# Successive mutations in a three-helix minibinder against a DUF4265 domain-containing protein from *Corynebacterium nuruki*

The target is a DUF4265 domain-containing protein from *Corynebacterium nuruki*.

Target sequence: MQNSGHDSTATTVTVPVDGIPGVGSETLAASCLGGARFVVRSVPCAATDVALGDIVECVTVDGRPHLDRVLVRGGGSTLRIAVEDDDPLVYRRIVEGLTAAGCAVEAVGARMLAVGVPADAPREGLDLLVDQWREGGSVLVAPGYTHPGTTGK

Starting binder sequence: MKTKDEYANLIFQLGYNYLQDVADSEGDDEEKEERKKRYEEALIEAFRIANRGSSEEAKEALEAFREAAQ

Backbone model:
Amino acid sequence: MQNSGHDSTATTVTVPVDGIPGVGSETLAASCLGGARFVVRSVPCAATDVALGDIVECVTVDGRPHLDRVLVRGGGSTLRIAVEDDDPLVYRRIVEGLTAAGCAVEAVGARMLAVGVPADAPREGLDLLVDQWREGGSVLVAPGYTHPGTTGK
Amino acid sequence: MKTKDEYANLIFQLGYNYLQDVADSEGDDEEKEERKKRYEEALIEAFRIANRGSSEEAKEALEAFREAAQ
């Protein structure tokens, strides 16, 4: 029996943004897998309990899918980064370094980034690079969703 | 109490929401861009405090940012 993976349909899903009263939800790009299941296709800029590449199950609210639960973790993690240095060359080098490490990068404002770290990222090298930027005063970092077992070894 | 990383993430989350609200609002493009710049400056300052301080300082930074951004 073949799992066909029917034509994915580009769409969006609404996910909750827990933690701040009055900040309710975020819309993420997604691909429909059929039924009420979707693959997350953009980096969450606010949500903390879902990551790029996760498979989610949704319920329909006002004709739009809303995340009910994560069915399968894709293994990705999220970082939130602010670039402190004013030099646009520094900003560009940071984006290029993250992209070269295999990350998806979403710009937030002029100097902020939401970063999707894929399961297969070279984490030892990536973590070292990010740590060097932090020590150098170029960036501030906080984790979003952190996939379990992503320890640097 | 939340960790400082959790507060930093909430600050980022709130700042993202404010930047989106400005982008969606009525107004002259130049005025909206200036408001986004001011919000982002406040966001980065709060994020910095949370990164460098204690969990309690991070909580205070989140609350101050929320009040200032209104």

All structures and all effects on binding described here were computed; none was measured in an experiment.

## Leu10→Lys, Ile44→Glu and Arg52→Gln

The first variant combined Leu10→Lys on helix 1 with Ile44→Glu and Arg52→Gln on helix 2, and its predicted binding was essentially unchanged from the starting design. Leu10 had rested on the target's Gly19 and Ile20; Lys10 kept the Ile20 contact and added a hydrogen bond to the backbone of Gly19. Ile44 had packed against target Arg111 and Met112, whereas Glu44 formed a salt bridge with Arg111 but lay near the like-charged Asp86. Gln52 lost the salt bridge that Arg52 had made with target Glu84. These gains and losses in charge pairing may roughly have cancelled. The starting design remained the running best.

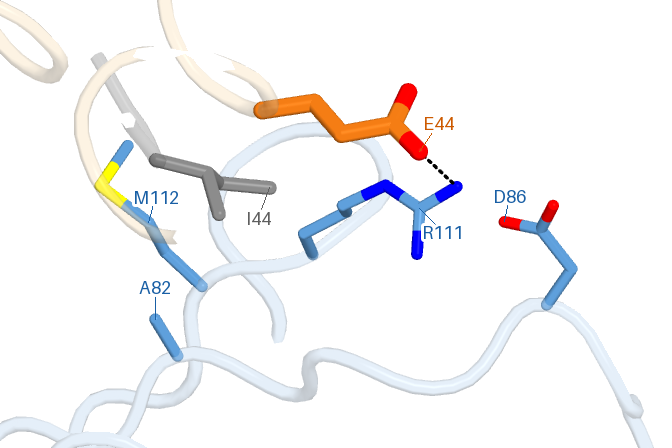
Close-up of Ile44→Glu with target residues Ala82, Asp86, Arg111 and Met112; the old side chain is gray, the new one orange and the target's residues blue. Throughout, dashed lines are the polar contacts of just the one model drawn; the text counts only contacts that most of the models share.

## Phe47→Met

The single mutation Phe47→Met, in helix 2, gave stronger predicted binding than the starting design. Phe47 had packed on the target's Arg80, Ala82, Leu140 and Ala142. Met47 kept Ala82 and Leu140, gained Val141, and gave up Arg80 and Ala142. Nearby, binder Ala8 now reached Ala142 and Leu19 reached Met112, while Ile44 lost Met112. A plausible reason is that the flexible, non-aromatic Met suits this largely aliphatic strand surface better than a rigid ring. Met47 was carried forward in the new running best.

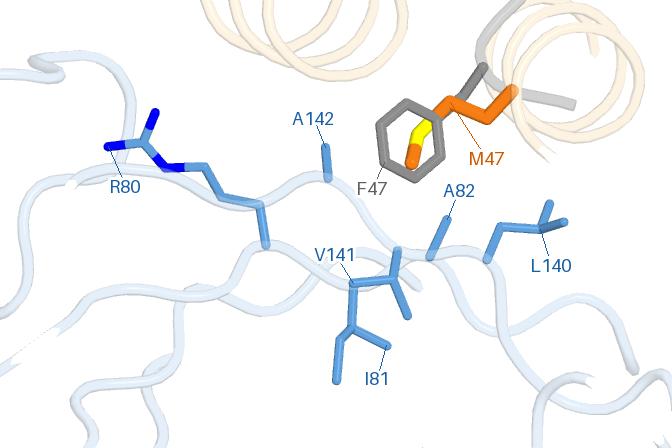
Close-up of Phe47→Met with target residues Arg80, Ile81, Ala82, Leu140, Val141 and Ala142.

## Phe12→Ser, Tyr16→Ile and Arg48→Lys

With Phe12→Ser and Tyr16→Ile on helix 1 and Arg48→Lys on helix 2, predicted binding was weaker than that of the running best. Phe12 had covered target Arg80 and Met112; Ser12 hydrogen-bonded to Arg80 but no longer touched Met112. Ile16 kept Tyr16's contacts with Cys45, Ala46 and Val108 and added Arg80 and Met112. Lys48 preserved the salt bridge to Glu84 and the packing on Leu140. The loss of nonpolar surface at position 12 is a likely contributor, though the three changes were not separated. None was kept.

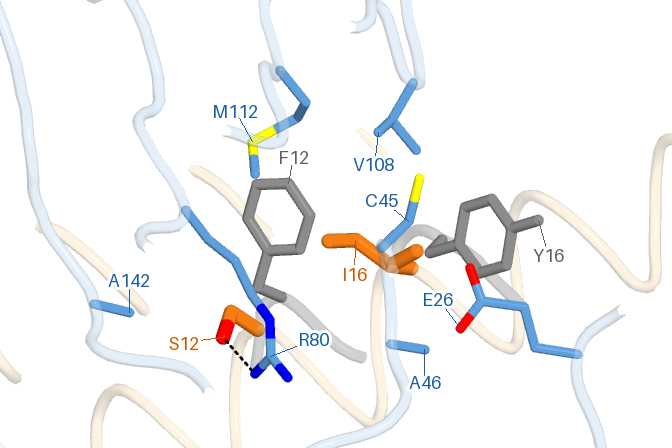
Close-up of Tyr16→Ile and Phe12→Ser with target residues Glu26, Cys45, Ala46, Arg80, Val108, Met112 and Ala142.

## Asp5→Ser, Met47→Phe and Arg66→Val

This variant joined Asp5→Ser on helix 1, Met47→Phe on helix 2 and Arg66→Val on helix 3, and binding was predicted to be weaker. Phe47 regained Arg80 and Ala142 on the target but lost Val141. Ser5 only grazed Pro143, where Asp5 had packed, and Val66 lost the slight contacts Arg66 had made with Ile20 and Pro21. Ala8 and Leu19 also lost their contacts with Ala142 and Met112. The result agrees with the earlier preference for Met over Phe at position 47, but the other two mutations may have contributed. The running best kept Asp5, Met47 and Arg66.

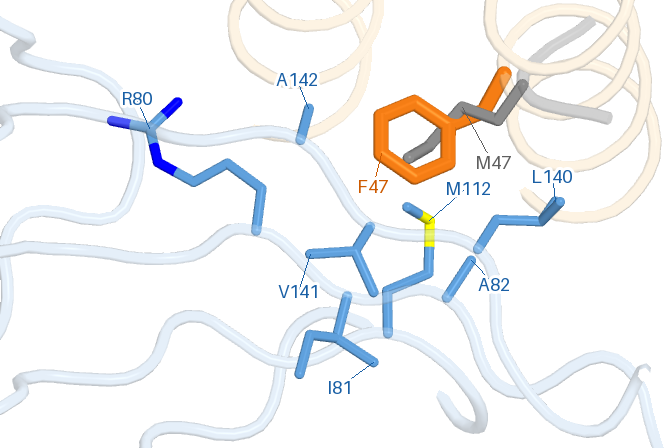
Close-up of Met47→Phe with target residues Arg80, Ile81, Ala82, Met112, Leu140, Val141 and Ala142.

## Leu10→Arg

Leu10→Arg, tested alone on helix 1, left predicted binding about where it was. Arg10 still packed on the target's Gly19 and Ile20 and added a hydrogen bond to the Gly19 backbone, while neighboring Gln13 picked up a contact with Ile20. The long Arg side chain probably replaced the nonpolar contact of Leu while paying for its own charge, with little net effect. Leu10 stayed in the running best.

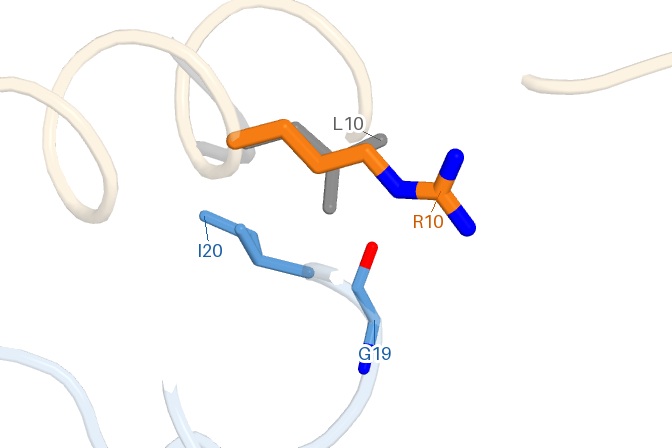
Close-up of Leu10→Arg with target residues Gly19 and Ile20.

## Leu14→Ile, Leu19→Val and Ile44→Met

Leu14→Ile and Leu19→Val on helix 1, together with Ile44→Met on helix 2, made predicted binding much weaker. Ile14 settled more firmly on target Ile20 than Leu14 had. Val19 exchanged Met112 for Gly109, and Met44 exchanged Glu84 for Ala82 and Val83 while holding Arg111. The more telling change was at unmutated Glu40, which lost its packing on Gly109 and Ala110 and its hydrogen bond to the Ala110 backbone. That polar loss may account for part of the drop, but which mutation caused it is unresolved. All three were dropped.

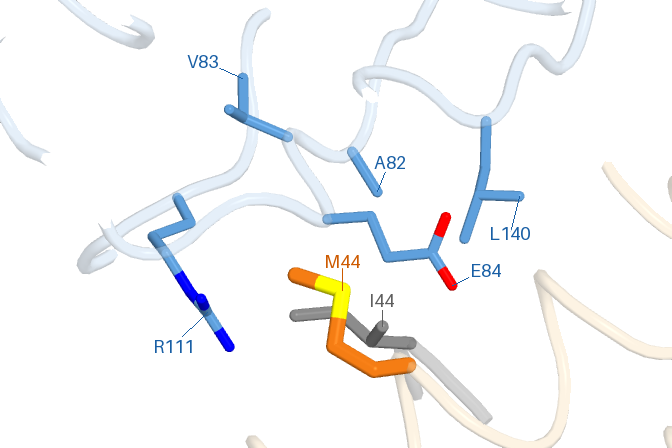
Close-up of Ile44→Met with target residues Ala82, Val83, Glu84, Arg111 and Leu140.

## Phe12→Asp, Gln13→Ile and Tyr16→Leu

Three helix 1 mutations, Phe12→Asp, Gln13→Ile and Tyr16→Leu, came together here, and predicted binding was much weaker than the running best. Asp12 formed a salt bridge with target Arg80 but lost Met112. Ile13 packed on Val17, Ile20, Val23 and Ala46, giving up Gln13's hydrogen bonds to the backbones of Asp18 and Ala46. Leu16 kept Cys45 and Val108 but not Ala46. One inference is that a salt bridge to Arg80 did not make up for the missing aromatic surface at position 12, though no single mutation can be blamed. The original three residues were retained.

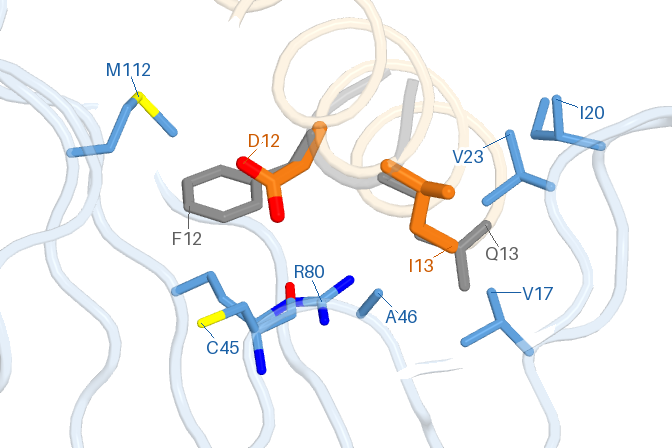
Close-up of Gln13→Ile and Phe12→Asp with target residues Val17, Ile20, Val23, Cys45, Ala46, Arg80 and Met112.

## Glu40→Asp

Glu40→Asp, a single mutation in helix 2, made predicted binding much weaker. Glu40 had packed on the target's Gly109, Ala110 and Met112 and hydrogen-bonded to the backbones of Ala110 and Arg111. Asp40 kept only the hydrogen bond at Ala110. Since the charge is the same, the shorter side chain is the probable reason: it seems unable to maintain the full set of contacts with this loop. Glu40 stayed.

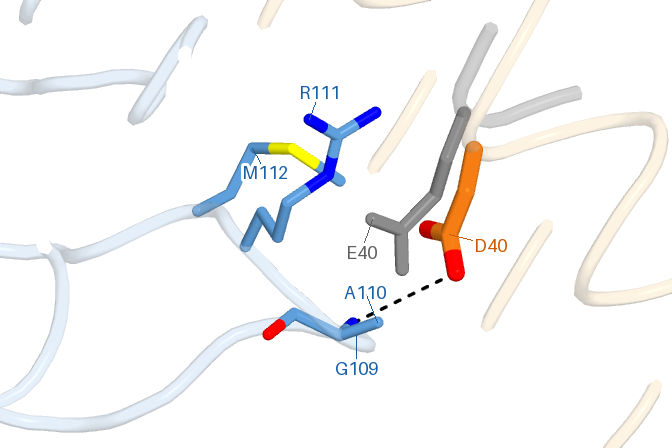
Close-up of Glu40→Asp with target residues Gly109, Ala110, Arg111 and Met112.

## Phe12→Ala, Leu43→Ala and Arg52→Pro

Combining Phe12→Ala on helix 1 with Leu43→Ala and Arg52→Pro on helix 2 gave much weaker predicted binding. Ala12 scarcely reached target Arg80 and Ala142, and Ala43 lost Leu43's packing on Met112. Pro52 lost the salt bridge to Glu84, and proline is generally unfavorable within a helix. Two large nonpolar side chains had been cut back at once, which probably left the area around Met112 poorly covered, but the share of each mutation is unknown. The running best did not change.

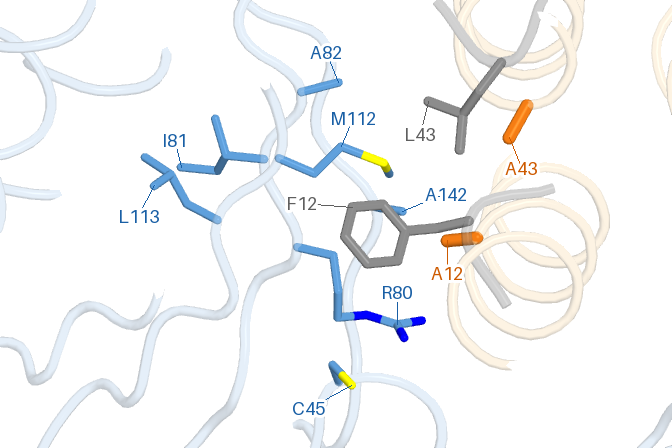
Close-up of Phe12→Ala and Leu43→Ala with target residues Cys45, Arg80, Ile81, Ala82, Met112, Leu113 and Ala142.

## Ala8→Arg, Glu41→Lys and Asn51→Phe

Ala8→Arg on helix 1 was paired with Glu41→Lys and Asn51→Phe on helix 2; predicted binding fell to much weaker than the running best. Asn51 had hydrogen-bonded to target Arg134 and to the Val141 backbone while packing on Leu140. Phe51 packed on Leu140 and Val141 but could not replace those hydrogen bonds. Arg8 lost Ala8's contact with Ala142, and Lys41 lost a marginal one with Arg111. The missing polar contacts at position 51 are a reasonable partial explanation, within a set that was never separated. None of the three was adopted.

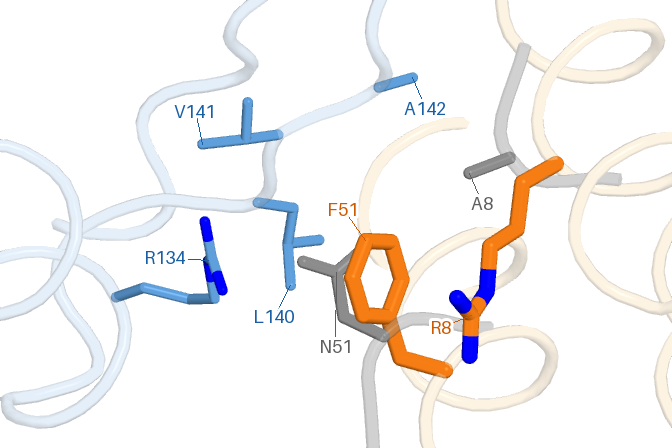
Close-up of Asn51→Phe and Ala8→Arg with target residues Arg134, Leu140, Val141 and Ala142.

## Asn9→Thr

For Asn9→Thr, alone on helix 1, predicted binding showed no real change. Asn9 had hydrogen-bonded to the target's Arg80; Thr9 instead hydrogen-bonded to the backbone of Pro143. Met47 meanwhile traded Ala82 for Ala142. One polar contact appears to have stood in for another. Asn9 remained in the running best.

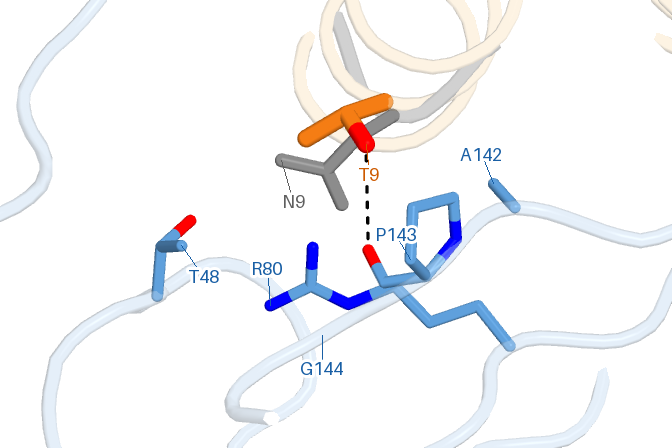
Close-up of Asn9→Thr with target residues Thr48, Arg80, Ala142, Pro143 and Gly144.

## Leu62→Ile

Leu62→Ile, a single mutation on helix 3, resulted in much weaker predicted binding. Leu62 had only a glancing contact with target Ile20, and Ile62 had none. So small a loss does not explain so large an effect, and the contacts offer no other reason. Leu62 was kept.

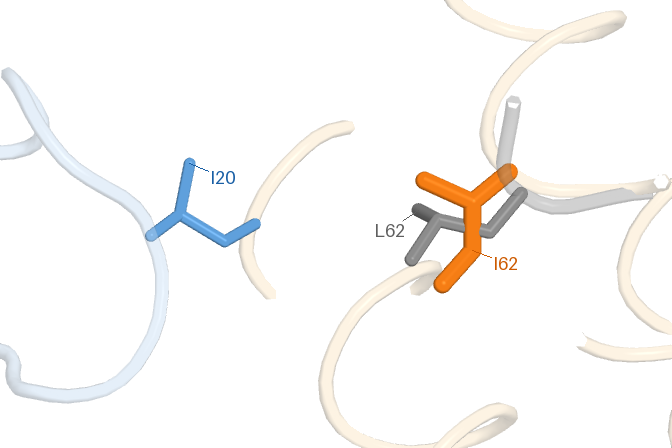
Close-up of Leu62→Ile with target residue Ile20.

## Phe12→Tyr, Ile44→Trp and Arg52→Asn

Phe12→Tyr on helix 1, with Ile44→Trp and Arg52→Asn on helix 2, again left predicted binding much weaker. Tyr12 held target Arg80 and Met112, reached Cys45 and Ala142, and hydrogen-bonded to the Cys45 backbone. Trp44 kept Glu84 and Arg111 and added Ala82. Against these gains, Asn52 lost the salt bridge to Glu84, and contacts from Gln13, Leu19 and Glu40 to Ala46, Met112 and Gly109 disappeared. The broken charge pair may have contributed, but the contacts do not clearly account for the size of the drop. The running best was unaltered.

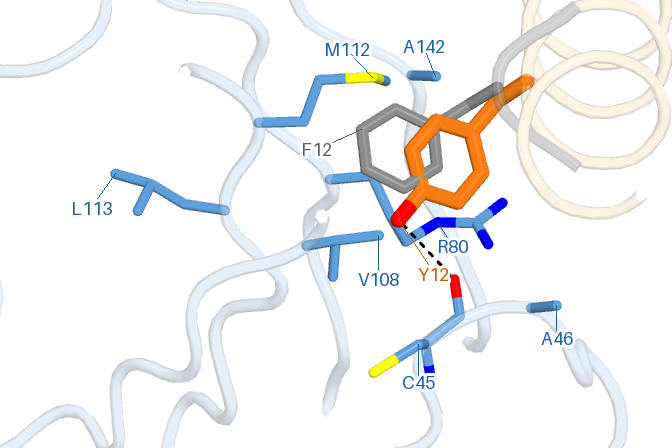
Close-up of Phe12→Tyr with target residues Cys45, Ala46, Arg80, Val108, Met112, Leu113 and Ala142.

## Asn9→Asp, Gln13→Gly and Asn17→Phe

Asn9→Asp, Gln13→Gly and Asn17→Phe, all on helix 1, together gave stronger predicted binding than the running best. Asp9 formed a salt bridge with target Arg80, packed on Thr48 and Pro143, and hydrogen-bonded to the Gly144 backbone. Phe17 extended Asn17's single contact with Val23 to Ile20, Glu26 and Ala46. Gly13 gave up Gln13's hydrogen bonds to the backbones of Asp18 and Ala46. The added charge pairing and aromatic surface probably outweighed that loss, although the mutations were not tested apart. All three joined Met47 in the new running best.

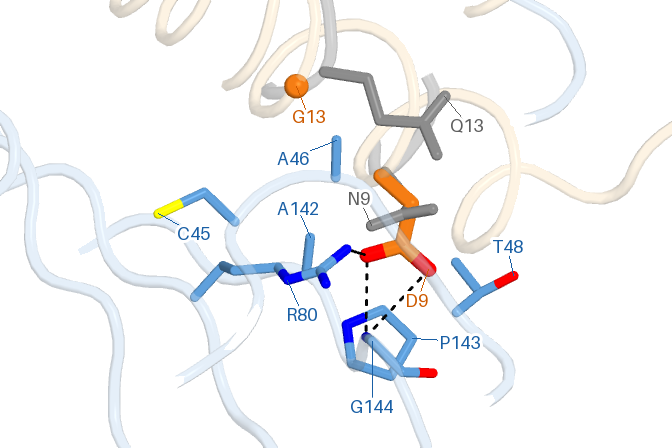
Close-up of Asn9→Asp and Gln13→Gly with target residues Cys45, Ala46, Thr48, Arg80, Ala142, Pro143 and Gly144.

## Leu14→Met, Leu19→Val and Leu43→Trp

Leu14→Met and Leu19→Val on helix 1, combined with Leu43→Trp on helix 2, produced weaker predicted binding. Met14 packed on target Ile20, Val19 kept Met112, and Trp43 added Ala82 and Arg111 to Leu43's contact with Met112. Elsewhere, Asp9 lost Thr48, Phe12 lost Met112 and Tyr16 lost Glu26. The bulk of Trp43 may have disturbed its surroundings, but this cannot be isolated from the other two mutations. The three leucines stayed.

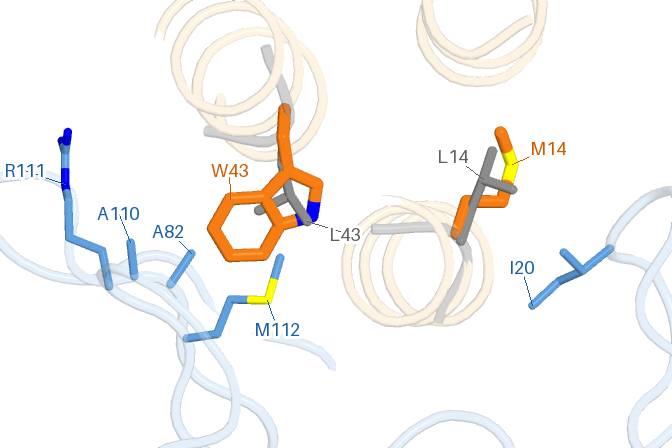
Close-up of Leu43→Trp and Leu14→Met with target residues Ile20, Ala82, Ala110, Arg111 and Met112.

## Glu41→Leu

Glu41→Leu, a lone mutation on helix 2, made no appreciable difference to predicted binding. Both Glu41 and Leu41 merely skimmed the target's Arg111, so there was little interaction to gain or lose; Met47 also gained a contact with Ala82. Glu41 was retained.

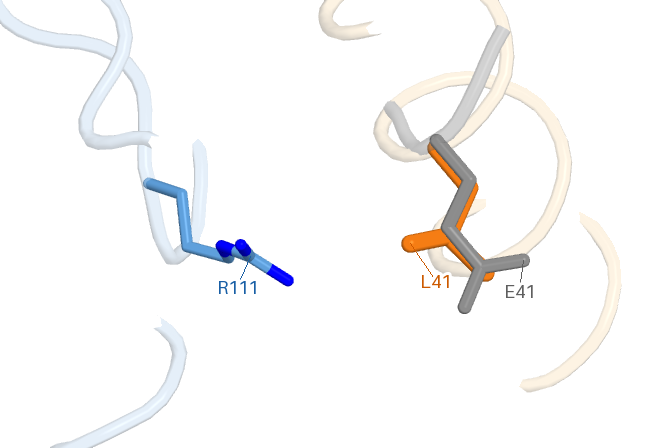
Close-up of Glu41→Leu with target residue Arg111.

## Overall best design

The best design carried Asn9→Asp, Gln13→Gly, Asn17→Phe and Phe47→Met, and its predicted binding was much stronger than that of the starting design.

Final binder sequence: MKTKDEYADLIFGLGYFYLQDVADSEGDDEEKEERKKRYEEALIEAMRIANRGSSEEAKEALEAFREAAQ

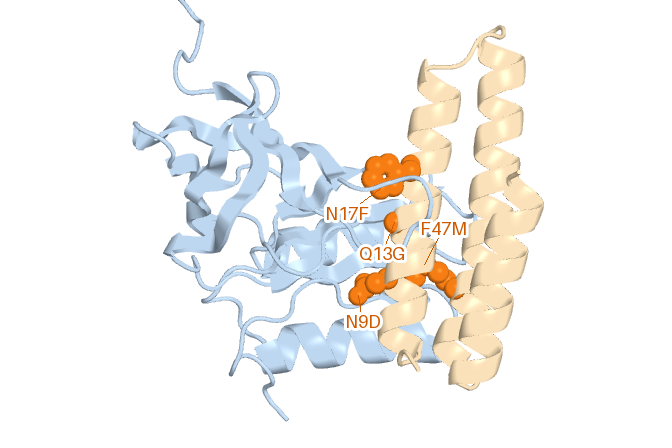
The whole final complex, with the target in pale blue, the binder in pale orange and the side chains that differ from the start shown as orange spheres.

## What this target wants from a binder

The predictions favor a helix 1 that presents nonpolar and aromatic side chains to the target, with an acid near its start. Phe12 sits over Arg80 and Met112, and every variant that replaced it, with Ser, Asp, Ala or Tyr, was predicted to bind less well, always alongside other mutations. Tyr16 carries the same caveat: Ile and Leu appeared only in weaker combinations. Phe17, against Ile20, Val23 and Ala46, and Asp9, paired with Arg80, arrived together in a stronger variant, so their separate worth is unknown. Thr at position 9 was neutral.

On helix 2, the clearest evidence concerns Glu40, whose length and acid group both seem to matter at the loop around Ala110 and Arg111, and position 47, where flexible Met was preferred to Phe. Asn51 is best left polar, to hydrogen-bond with Arg134 and the Val141 backbone, and Leu43 is best left as it is, since both Ala and Trp came with weaker predictions; these two lessons rest on combined mutations. Arg52 pairs with Glu84, yet one variant without that salt bridge was neutral, so its importance is uncertain.

Positions 10 and 41 tolerated changes of charge or polarity and offer little leverage. Leu62 is better left alone, for reasons the contacts do not reveal. Above all, the predictions advise against shortening Glu40, against trimming the nonpolar cover over Met112, and against assuming that more contacts at one position will make up for those lost around it.